The target was a phage tail assembly protein.

Target sequence: MDLSIKLKKPINAHGRDIEELHFSEPTGQLVVQLGEPYFHMAGGGFRELPEVTVNYVVRLAKVPRSAAESMAPGDRKAFFAKLLPFLLPSEVEEEVNG

Starting minibinder sequence: SREERRRRYREMFLENFGLPDGEEALEILREGFGQKLAAAAGASPETRELYLDLLVVVEEALREAREEERRRRQ

The predicted pose of the binder on its target:
Amino acid sequence: MDLSIKLKKPINAHGRDIEELHFSEPTGQLVVQLGEPYFHMAGGGFRELPEVTVNYVVRLAKVPRSAAESMAPGDRKAFFAKLLPFLLPSEVEEEVNG
Amino acid sequence: SREERRRRYREMFLENFGLPDGEEALEILREGFGQKLAAAAGASPETRELYLDLLVVVEEALREAREEERRRRQ
């Protein structure tokens, strides 16, 4: 499935300013490699791990790490939000099934 | 319980997508769960209920984020 987000602040990747990231949904193998871009807190919440989110940007959107690190915080959050539907249902299914 | 699951996810979404820039991310999340629900037409009732709950929760989180933003501007 092809995914995209529009960036509020363009980033320079491959010698060009880009205003949109295009990427595929993460595979199970990639999630094993990179870990989840959040950790679970006592009491049931979770917190984003921005460093891990950046790793997903590099791998999925195929941009240099320096470009991914230069993303505005809001754009990183948007990317994180785009990933969550592919990760969270797995967590909820796991909870239901045990 | 279903109510506990909703409460847990609402806290999660507000924690990660709260002010000042969280509204756009929550809109993206809403769209994503909507797409997952639409794609789940052949899925079990339990799976569809799960996506519906996530949609309701993100809608609630959006409402709260917008209210919190308004309060902070006062």

All structures and outcomes here were computed rather than measured, so every statement about binding is a prediction from a modelled interface.

The first mutant changed binder methionine 12 to leucine, aspartate 21 to glutamate and lysine 36 to valine. The modelled interaction became far weaker than that of the starting design, which remained the reference. Originally, Met12 in helix 1 lay against target Gly45 and Phe46, Asp21 in a loop grazed target Lys8, and Lys36 in helix 2 rested on target Pro85. The mutant could not be placed reliably on the target, and the loss could not be assigned to any one substitution.

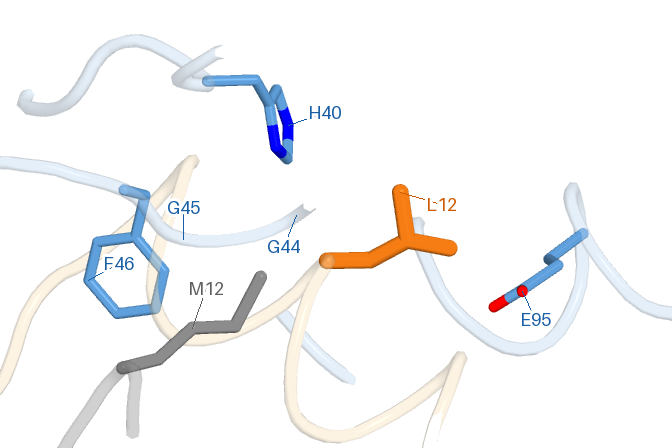
Methionine 12 to leucine, overlaid on the reference pose near target Gly45 and Phe46, with the old side chain gray, the new one orange and target residues blue. These views use one predicted model apiece and draw its polar contacts as dashes; the description keeps to bonds found in a majority of the models.

Changing binder phenylalanine 13 to glutamine was predicted to weaken binding greatly. The ring had reached from helix 1 to target Leu88, and without it no dependable binding arrangement emerged. A polar amide was probably a poor replacement in this hydrophobic spot, where it would shed water without an obvious hydrogen-bond partner.

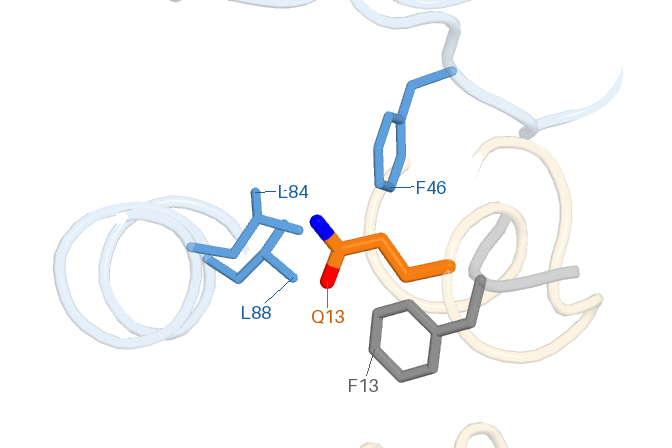
Phenylalanine 13 to glutamine, overlaid on the reference pose beside target Phe46, Leu84 and Leu88.

The substitution of tyrosine 9 to isoleucine, also in binder helix 1, was disfavored by the calculation. Tyr9 had lain against target Leu88 and Val92, whereas Ile9 made no lasting contact with the target. Hydrophobic character alone seemed insufficient, as the shorter, branched side chain lacked the reach of the ring.

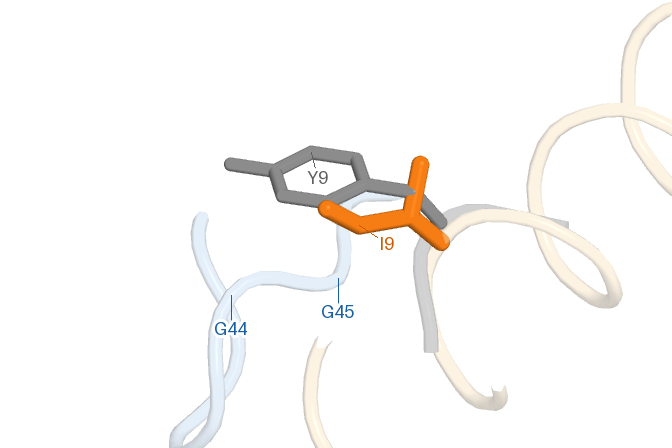
Tyrosine 9 to isoleucine near target Gly44 and Gly45, with the reference overlaid on the mutant's pose.

In binder helix 3, tyrosine 51 to isoleucine left predicted binding about the same. The ring's contact with target Pro89 dwindled to a light touch, and binder Tyr9 lost target Leu88. In possible compensation, binder Leu50 reached that proline and binder Lys36 formed a hydrogen bond to the backbone of target Pro85. The reference kept its tyrosine.

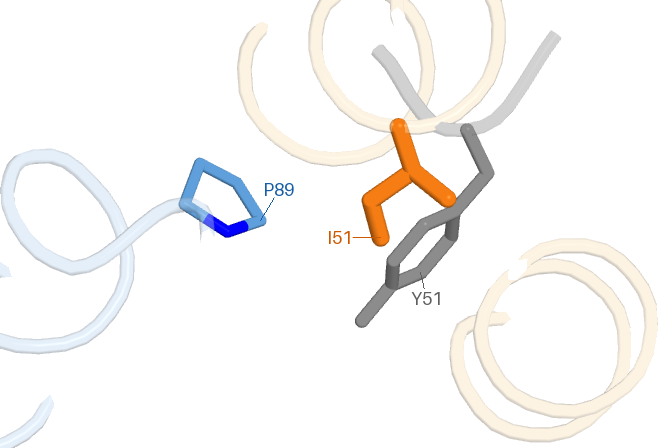
Tyrosine 51 to isoleucine beside target Pro89.

Phenylalanine 33 to methionine, in binder helix 2, made little difference to the modelled interaction and was not retained. Met33 preserved the contact with target Pro85 and added target Leu88. The binder shifted, so that its Lys36 hydrogen-bonded to the target Pro85 backbone while its Leu29 left target Ala81. A flexible hydrophobic chain could apparently stand in for the ring here.

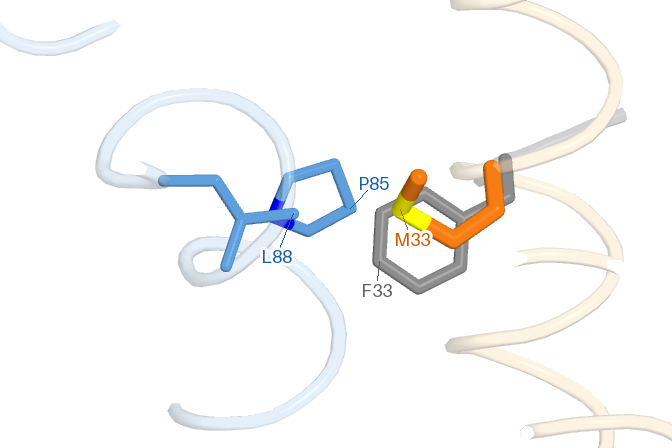
Phenylalanine 33 to methionine with target Pro85 and Leu88.

The next mutant combined binder phenylalanine 13 to asparagine, glycine 32 to tryptophan and lysine 36 to tyrosine. It was predicted to diminish binding sharply, and it gave no trustworthy model of the complex. Asparagine removed the ring that met target Leu88, as glutamine had, which may have been enough to explain the result. The two bulky additions to helix 2 might also have crowded target Pro85, but their effects were not isolated.

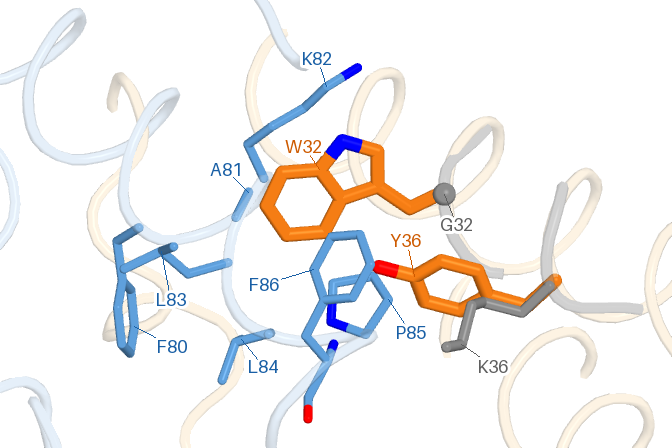
Lysine 36 to tyrosine and glycine 32 to tryptophan, overlaid on the reference pose along target Phe80 through Phe86.

The calculation was indifferent to leucine 50 to methionine in binder helix 3. The side chain traded target Val92 for target Pro89, while binder Tyr9 lost its contact with target Leu88. Exchanging one nonpolar contact for another seemed to offer no net gain, and the reference stood.

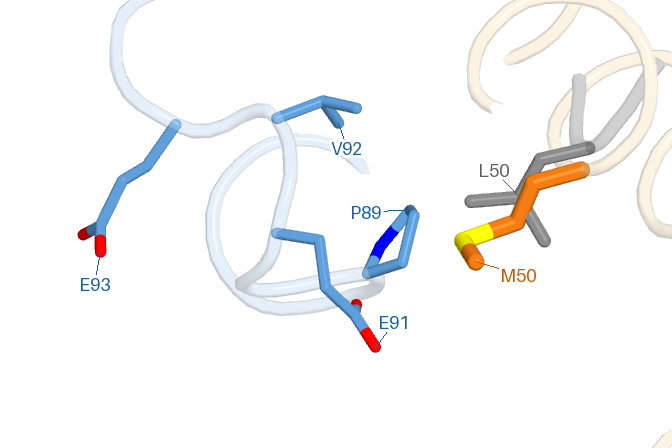
Leucine 50 to methionine near target Pro89 and Val92.

With binder methionine 12 changed to tryptophan, glycine 32 to alanine and leucine 62 to alanine, the modelled interaction got weaker. Trp12 kept target Gly45 and Phe46 and added Met41, Ala32 settled on target Pro85, and position 62 in helix 3 still had no stable target contact.

The binder also moved. Its Phe17 exchanged target Ala81 for Lys77, its Phe33 gained target Leu88, and its Thr47 hydrogen-bonded to the target Val92 backbone, but its Tyr9 and Asn16 lost their packing against target Leu88 and Arg47, respectively. The large indole may have displaced helix 1, or Ala62 may have loosened the binder's own fold.

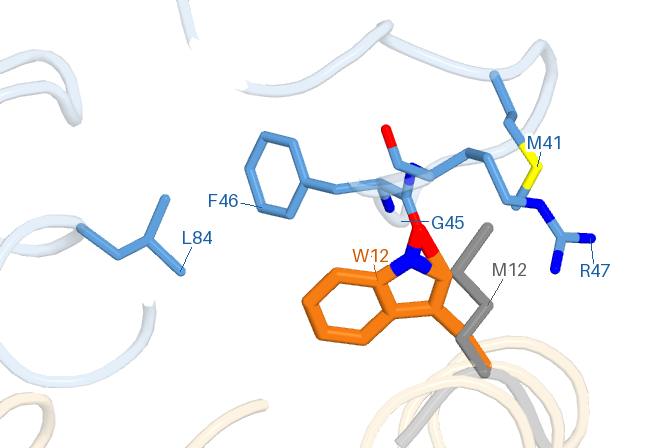
Methionine 12 to tryptophan near target Met41, Gly45 and Phe46, with the reference overlaid on the mutant's pose.

Aspartate 21 to serine had essentially no effect on predicted binding. This binder loop residue had only brushed target Lys8, and serine found no consistent partner, although binder Leu50 picked up target Pro89. The negative charge appeared to contribute little. The starting design was still the reference.

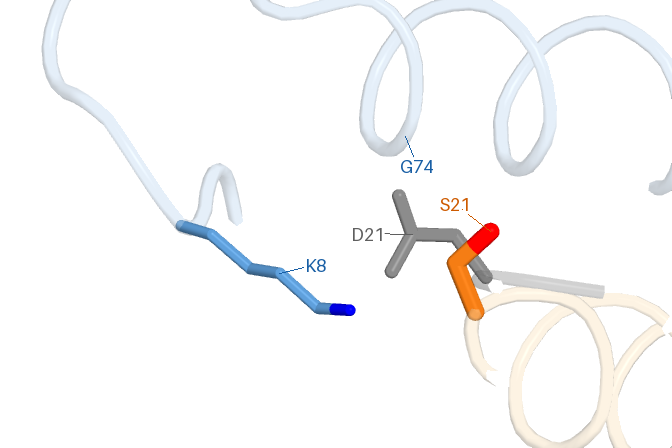
Aspartate 21 to serine with target Lys8 and Gly74.

Changing binder tyrosine 51 to tryptophan was predicted to strengthen binding. Where tyrosine had met only target Pro89, the indole spanned both Pro85 and Pro89, and binder Phe33 gained target Leu88. Proline rings pack well against aromatic faces, and these two lay about one helical turn apart. The broader ring probably helped by covering both, which neither tyrosine nor isoleucine had done. This mutant became the reference.

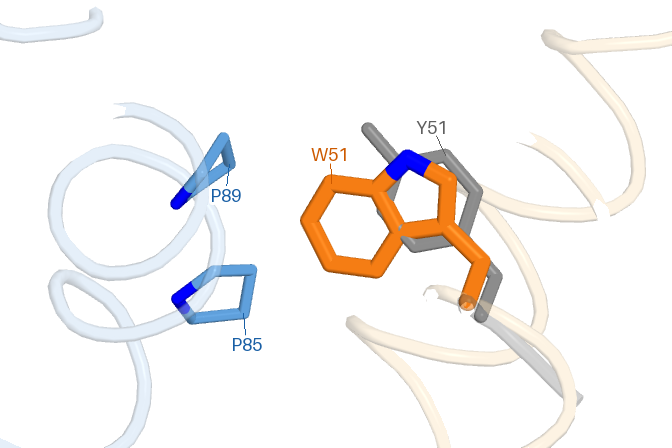
Tyrosine 51 to tryptophan beside target Pro85 and Pro89.

On that background, binder methionine 12 to alanine was favored by the calculation. Alanine maintained the contacts with target Gly45 and Phe46, while binder Phe13 gained target Phe46 and binder Glu24 packed against target Lys8. A methyl group seemed sufficient against this target strand, and may have let the neighbouring ring approach. That reading fitted the earlier leucine and tryptophan mutants, although both had carried other substitutions. Ala12 joined Trp51 in the reference.

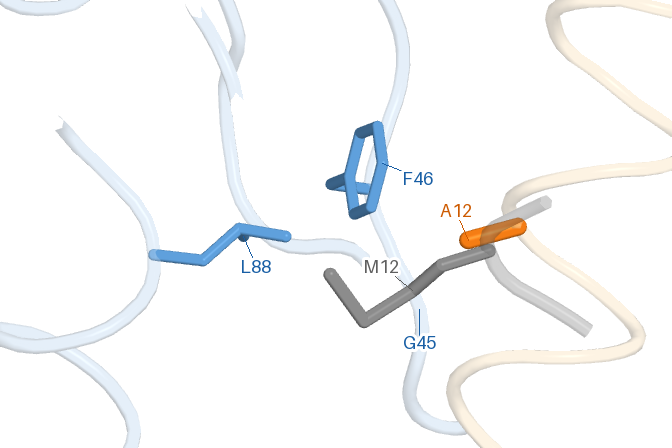
Methionine 12 to alanine with target Gly45, Phe46 and Leu88.

Predicted binding held level when glutamine 35 in binder helix 2 was changed to arginine. Glutamine had made no persistent target contact, whereas the longer arginine reached target Met1. Binder Glu24 meanwhile lost its packing against target Lys8, perhaps offsetting a small gain, and the reference was unchanged.

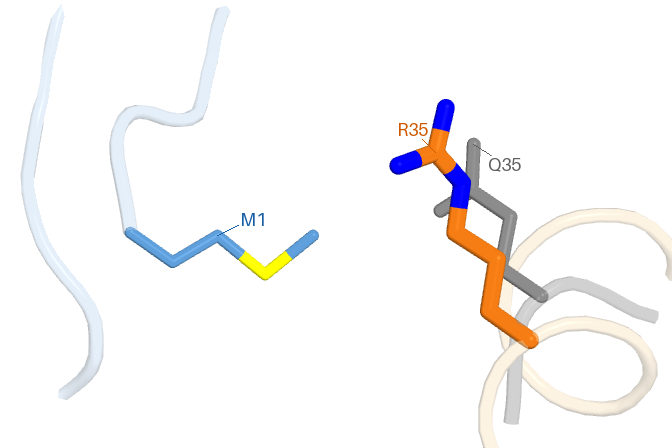
Glutamine 35 to arginine near target Met1.

Another mutant combined binder leucine 26 to tyrosine, glutamine 35 to arginine and leucine 50 to lysine. Together they were predicted to boost binding, and all three entered the reference. Position 26 in helix 2 had no regular target partner before or after, Arg35 skimmed target Met1, and Lys50 lay against target Val92 as leucine had. Binder Trp51 gained that valine too, while binder Tyr9, Glu24 and Ala25 lost packing with target Leu88, Lys8 and Lys77, respectively.

These contacts did not explain the improvement. Arg35 alone had been neutral, which pointed to the other substitutions or the combination. One possibility was that lysine suited the target's glutamate-rich C-terminal stretch, although it formed no salt bridge there.

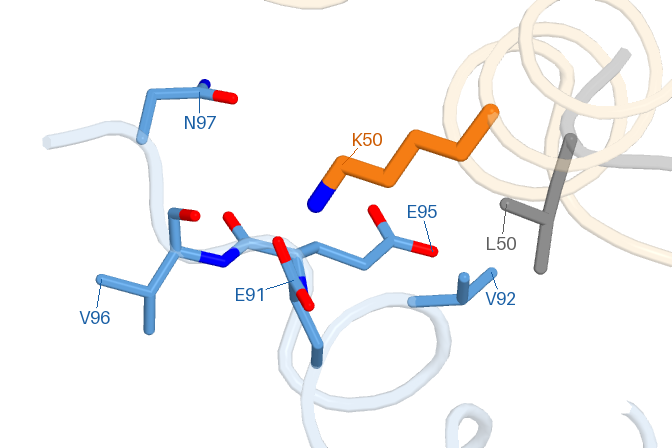
Leucine 50 to lysine near target Glu91, Val92 and Glu95.

Binder lysine 36 to histidine neither strengthened nor weakened the modelled interaction appreciably. Both side chains rested on target Pro85 and Phe86, and binder Trp51 switched from target Val92 back to Pro85. Packing seemed to matter more than a full positive charge at this position. Lys36 stayed in the reference.

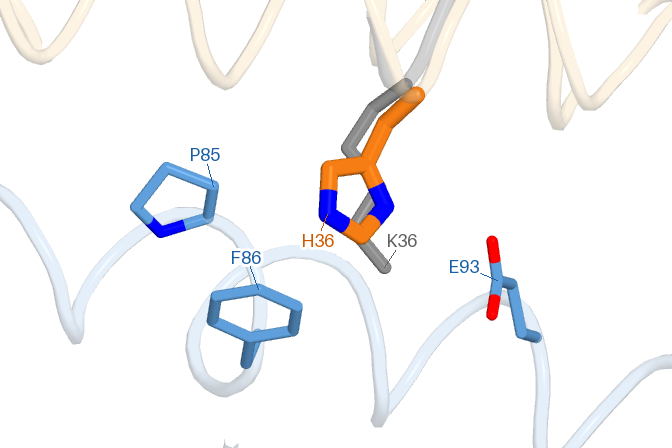
Lysine 36 to histidine beside target Pro85 and Phe86.

Glutamate 15 to tryptophan, in binder helix 1, came out about even in the calculation and was not carried forward. Glutamate had both packed against target Arg47 and formed a salt bridge with it, and tryptophan retained only the packing. An indole can interact favorably with arginine, which may have made up for the missing charge pair.

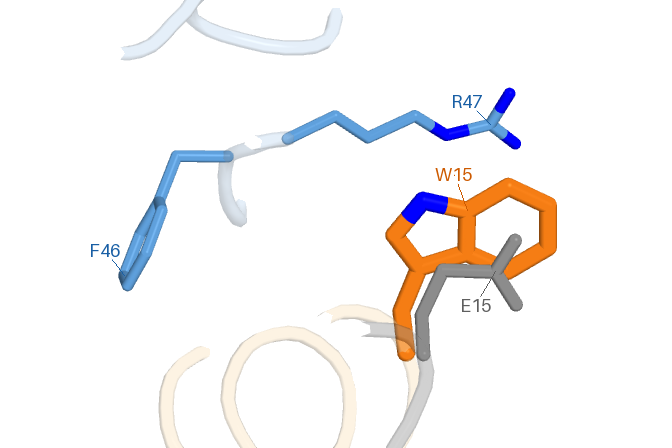
Glutamate 15 to tryptophan with target Phe46 and Arg47.

Changing binder phenylalanine 17 to tyrosine was predicted to weaken binding. From helix 1, Phe17 had nestled among target Lys77, Phe80, Ala81 and Leu84. Tyrosine kept the first two and hydrogen-bonded to the Ala81 backbone, but no longer packed against Ala81 or Leu84. Binder Asn16 also lost target Phe80, and binder Trp51 lost target Val92. Fitting a hydroxyl into this largely nonpolar site apparently cost more than the hydrogen bond returned, and Phe17 was kept.

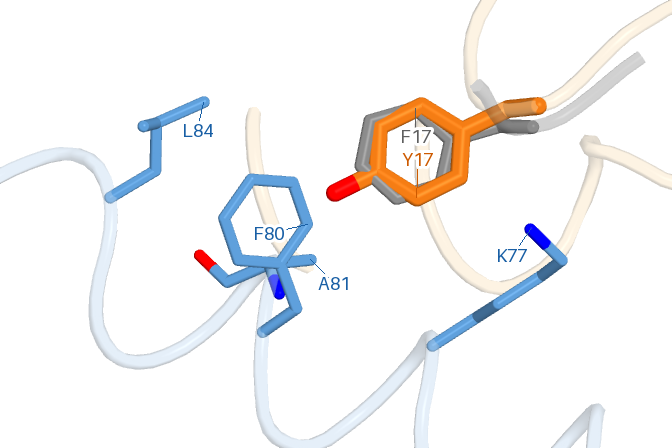
Phenylalanine 17 to tyrosine among target Lys77, Phe80, Ala81 and Leu84.

When binder lysine 50 was changed to tyrosine, the modelled interaction got stronger, and this mutant became the reference. Tyr50 gave up target Val92 and made only glancing contacts with target Leu88, Pro89 and Glu91, which hardly accounted for the gain. However, binder Tyr9 now lay against target Phe46 and Leu88, and binder Trp51 moved from target Val92 to Pro85. The benefit may therefore have been indirect, through better seating of the other aromatic residues. A positive charge at position 50 was evidently not required.

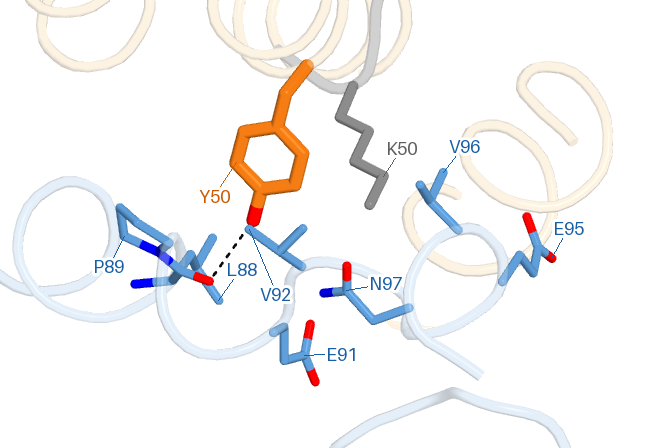
Lysine 50 to tyrosine near target Leu88, Pro89, Glu91 and Val92.

A mutant in binder helix 2 combined alanine 25 to methionine, leucine 29 to glutamate and lysine 36 to threonine. The calculation strongly disfavored it and produced no reliable placement. In the reference, Ala25 just reached target Ala81, Leu29 covered target Ala81 and Leu84, and Lys36 met target Pro85 and Phe86. Burying a carboxylate in place of Leu29 was a plausible cause, though crowding by Met25 or the shorter reach of Thr36 could also have contributed.

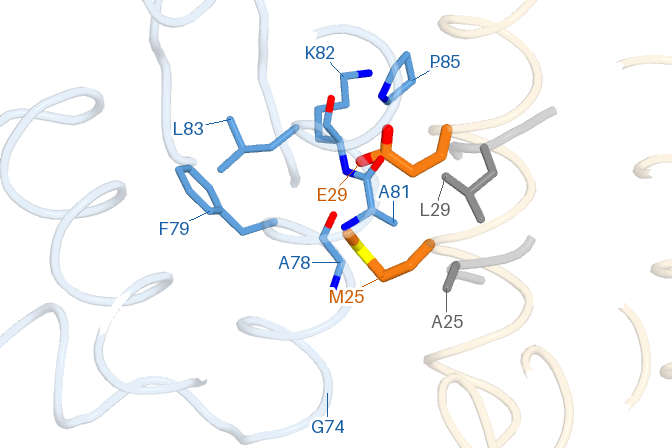
Leucine 29 to glutamate and alanine 25 to methionine, overlaid on the reference pose near target Ala78, Ala81, Lys82 and Pro85.

The best design overall was the reference carrying Ala12, Tyr26, Arg35, Tyr50 and Trp51. It was predicted to bind far more strongly than the starting design, and its interface was modelled with confidence.

Final sequence: SREERRRRYREAFLENFGLPDGEEAYEILREGFGRKLAAAAGASPETREYWLDLLVVVEEALREAREEERRRRQ

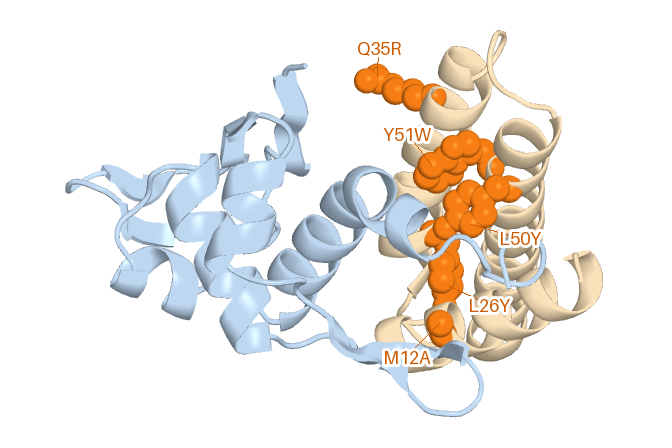
The whole final complex, with the target pale blue, the binder pale orange and side chains that differ from the start shown as orange spheres.

Taken together, the predictions favored a binder that covered target Phe46 and the helical face from Phe80 to Pro89 with well-fitted hydrophobic side chains. On binder helix 1, this meant aromatic rings at positions 9 and 13 near target Phe46 and Leu88, a small alanine at 12 against the target strand, and phenylalanine at 17 beside target Phe80 and Leu84. On helix 2, binder Ile28 and Leu29 flanked target Ala81, and position 33 accepted phenylalanine or methionine. Helix 3 did best with tryptophan at 51 against target Pro85 and tyrosine beside it at 50.

Polar contacts surrounded this core. Binder Asn16 hydrogen-bonded to the backbone of target Phe46 and Glu48, while binder Arg8, Glu15, Glu24 and Glu31 formed salt bridges with target Glu93, Arg47, Lys8 and Lys82, respectively. Of these binder residues only Glu15 was varied, and it tolerated replacement, as did Asp21 and Lys36 when changed singly. The predictions argued against a polar amide at binder position 13, a shorter branched chain at 9 and an added hydroxyl at 17. Less certainly, since the evidence came from combined substitutions, they also disfavored bulk at 12 and a negative charge at 29.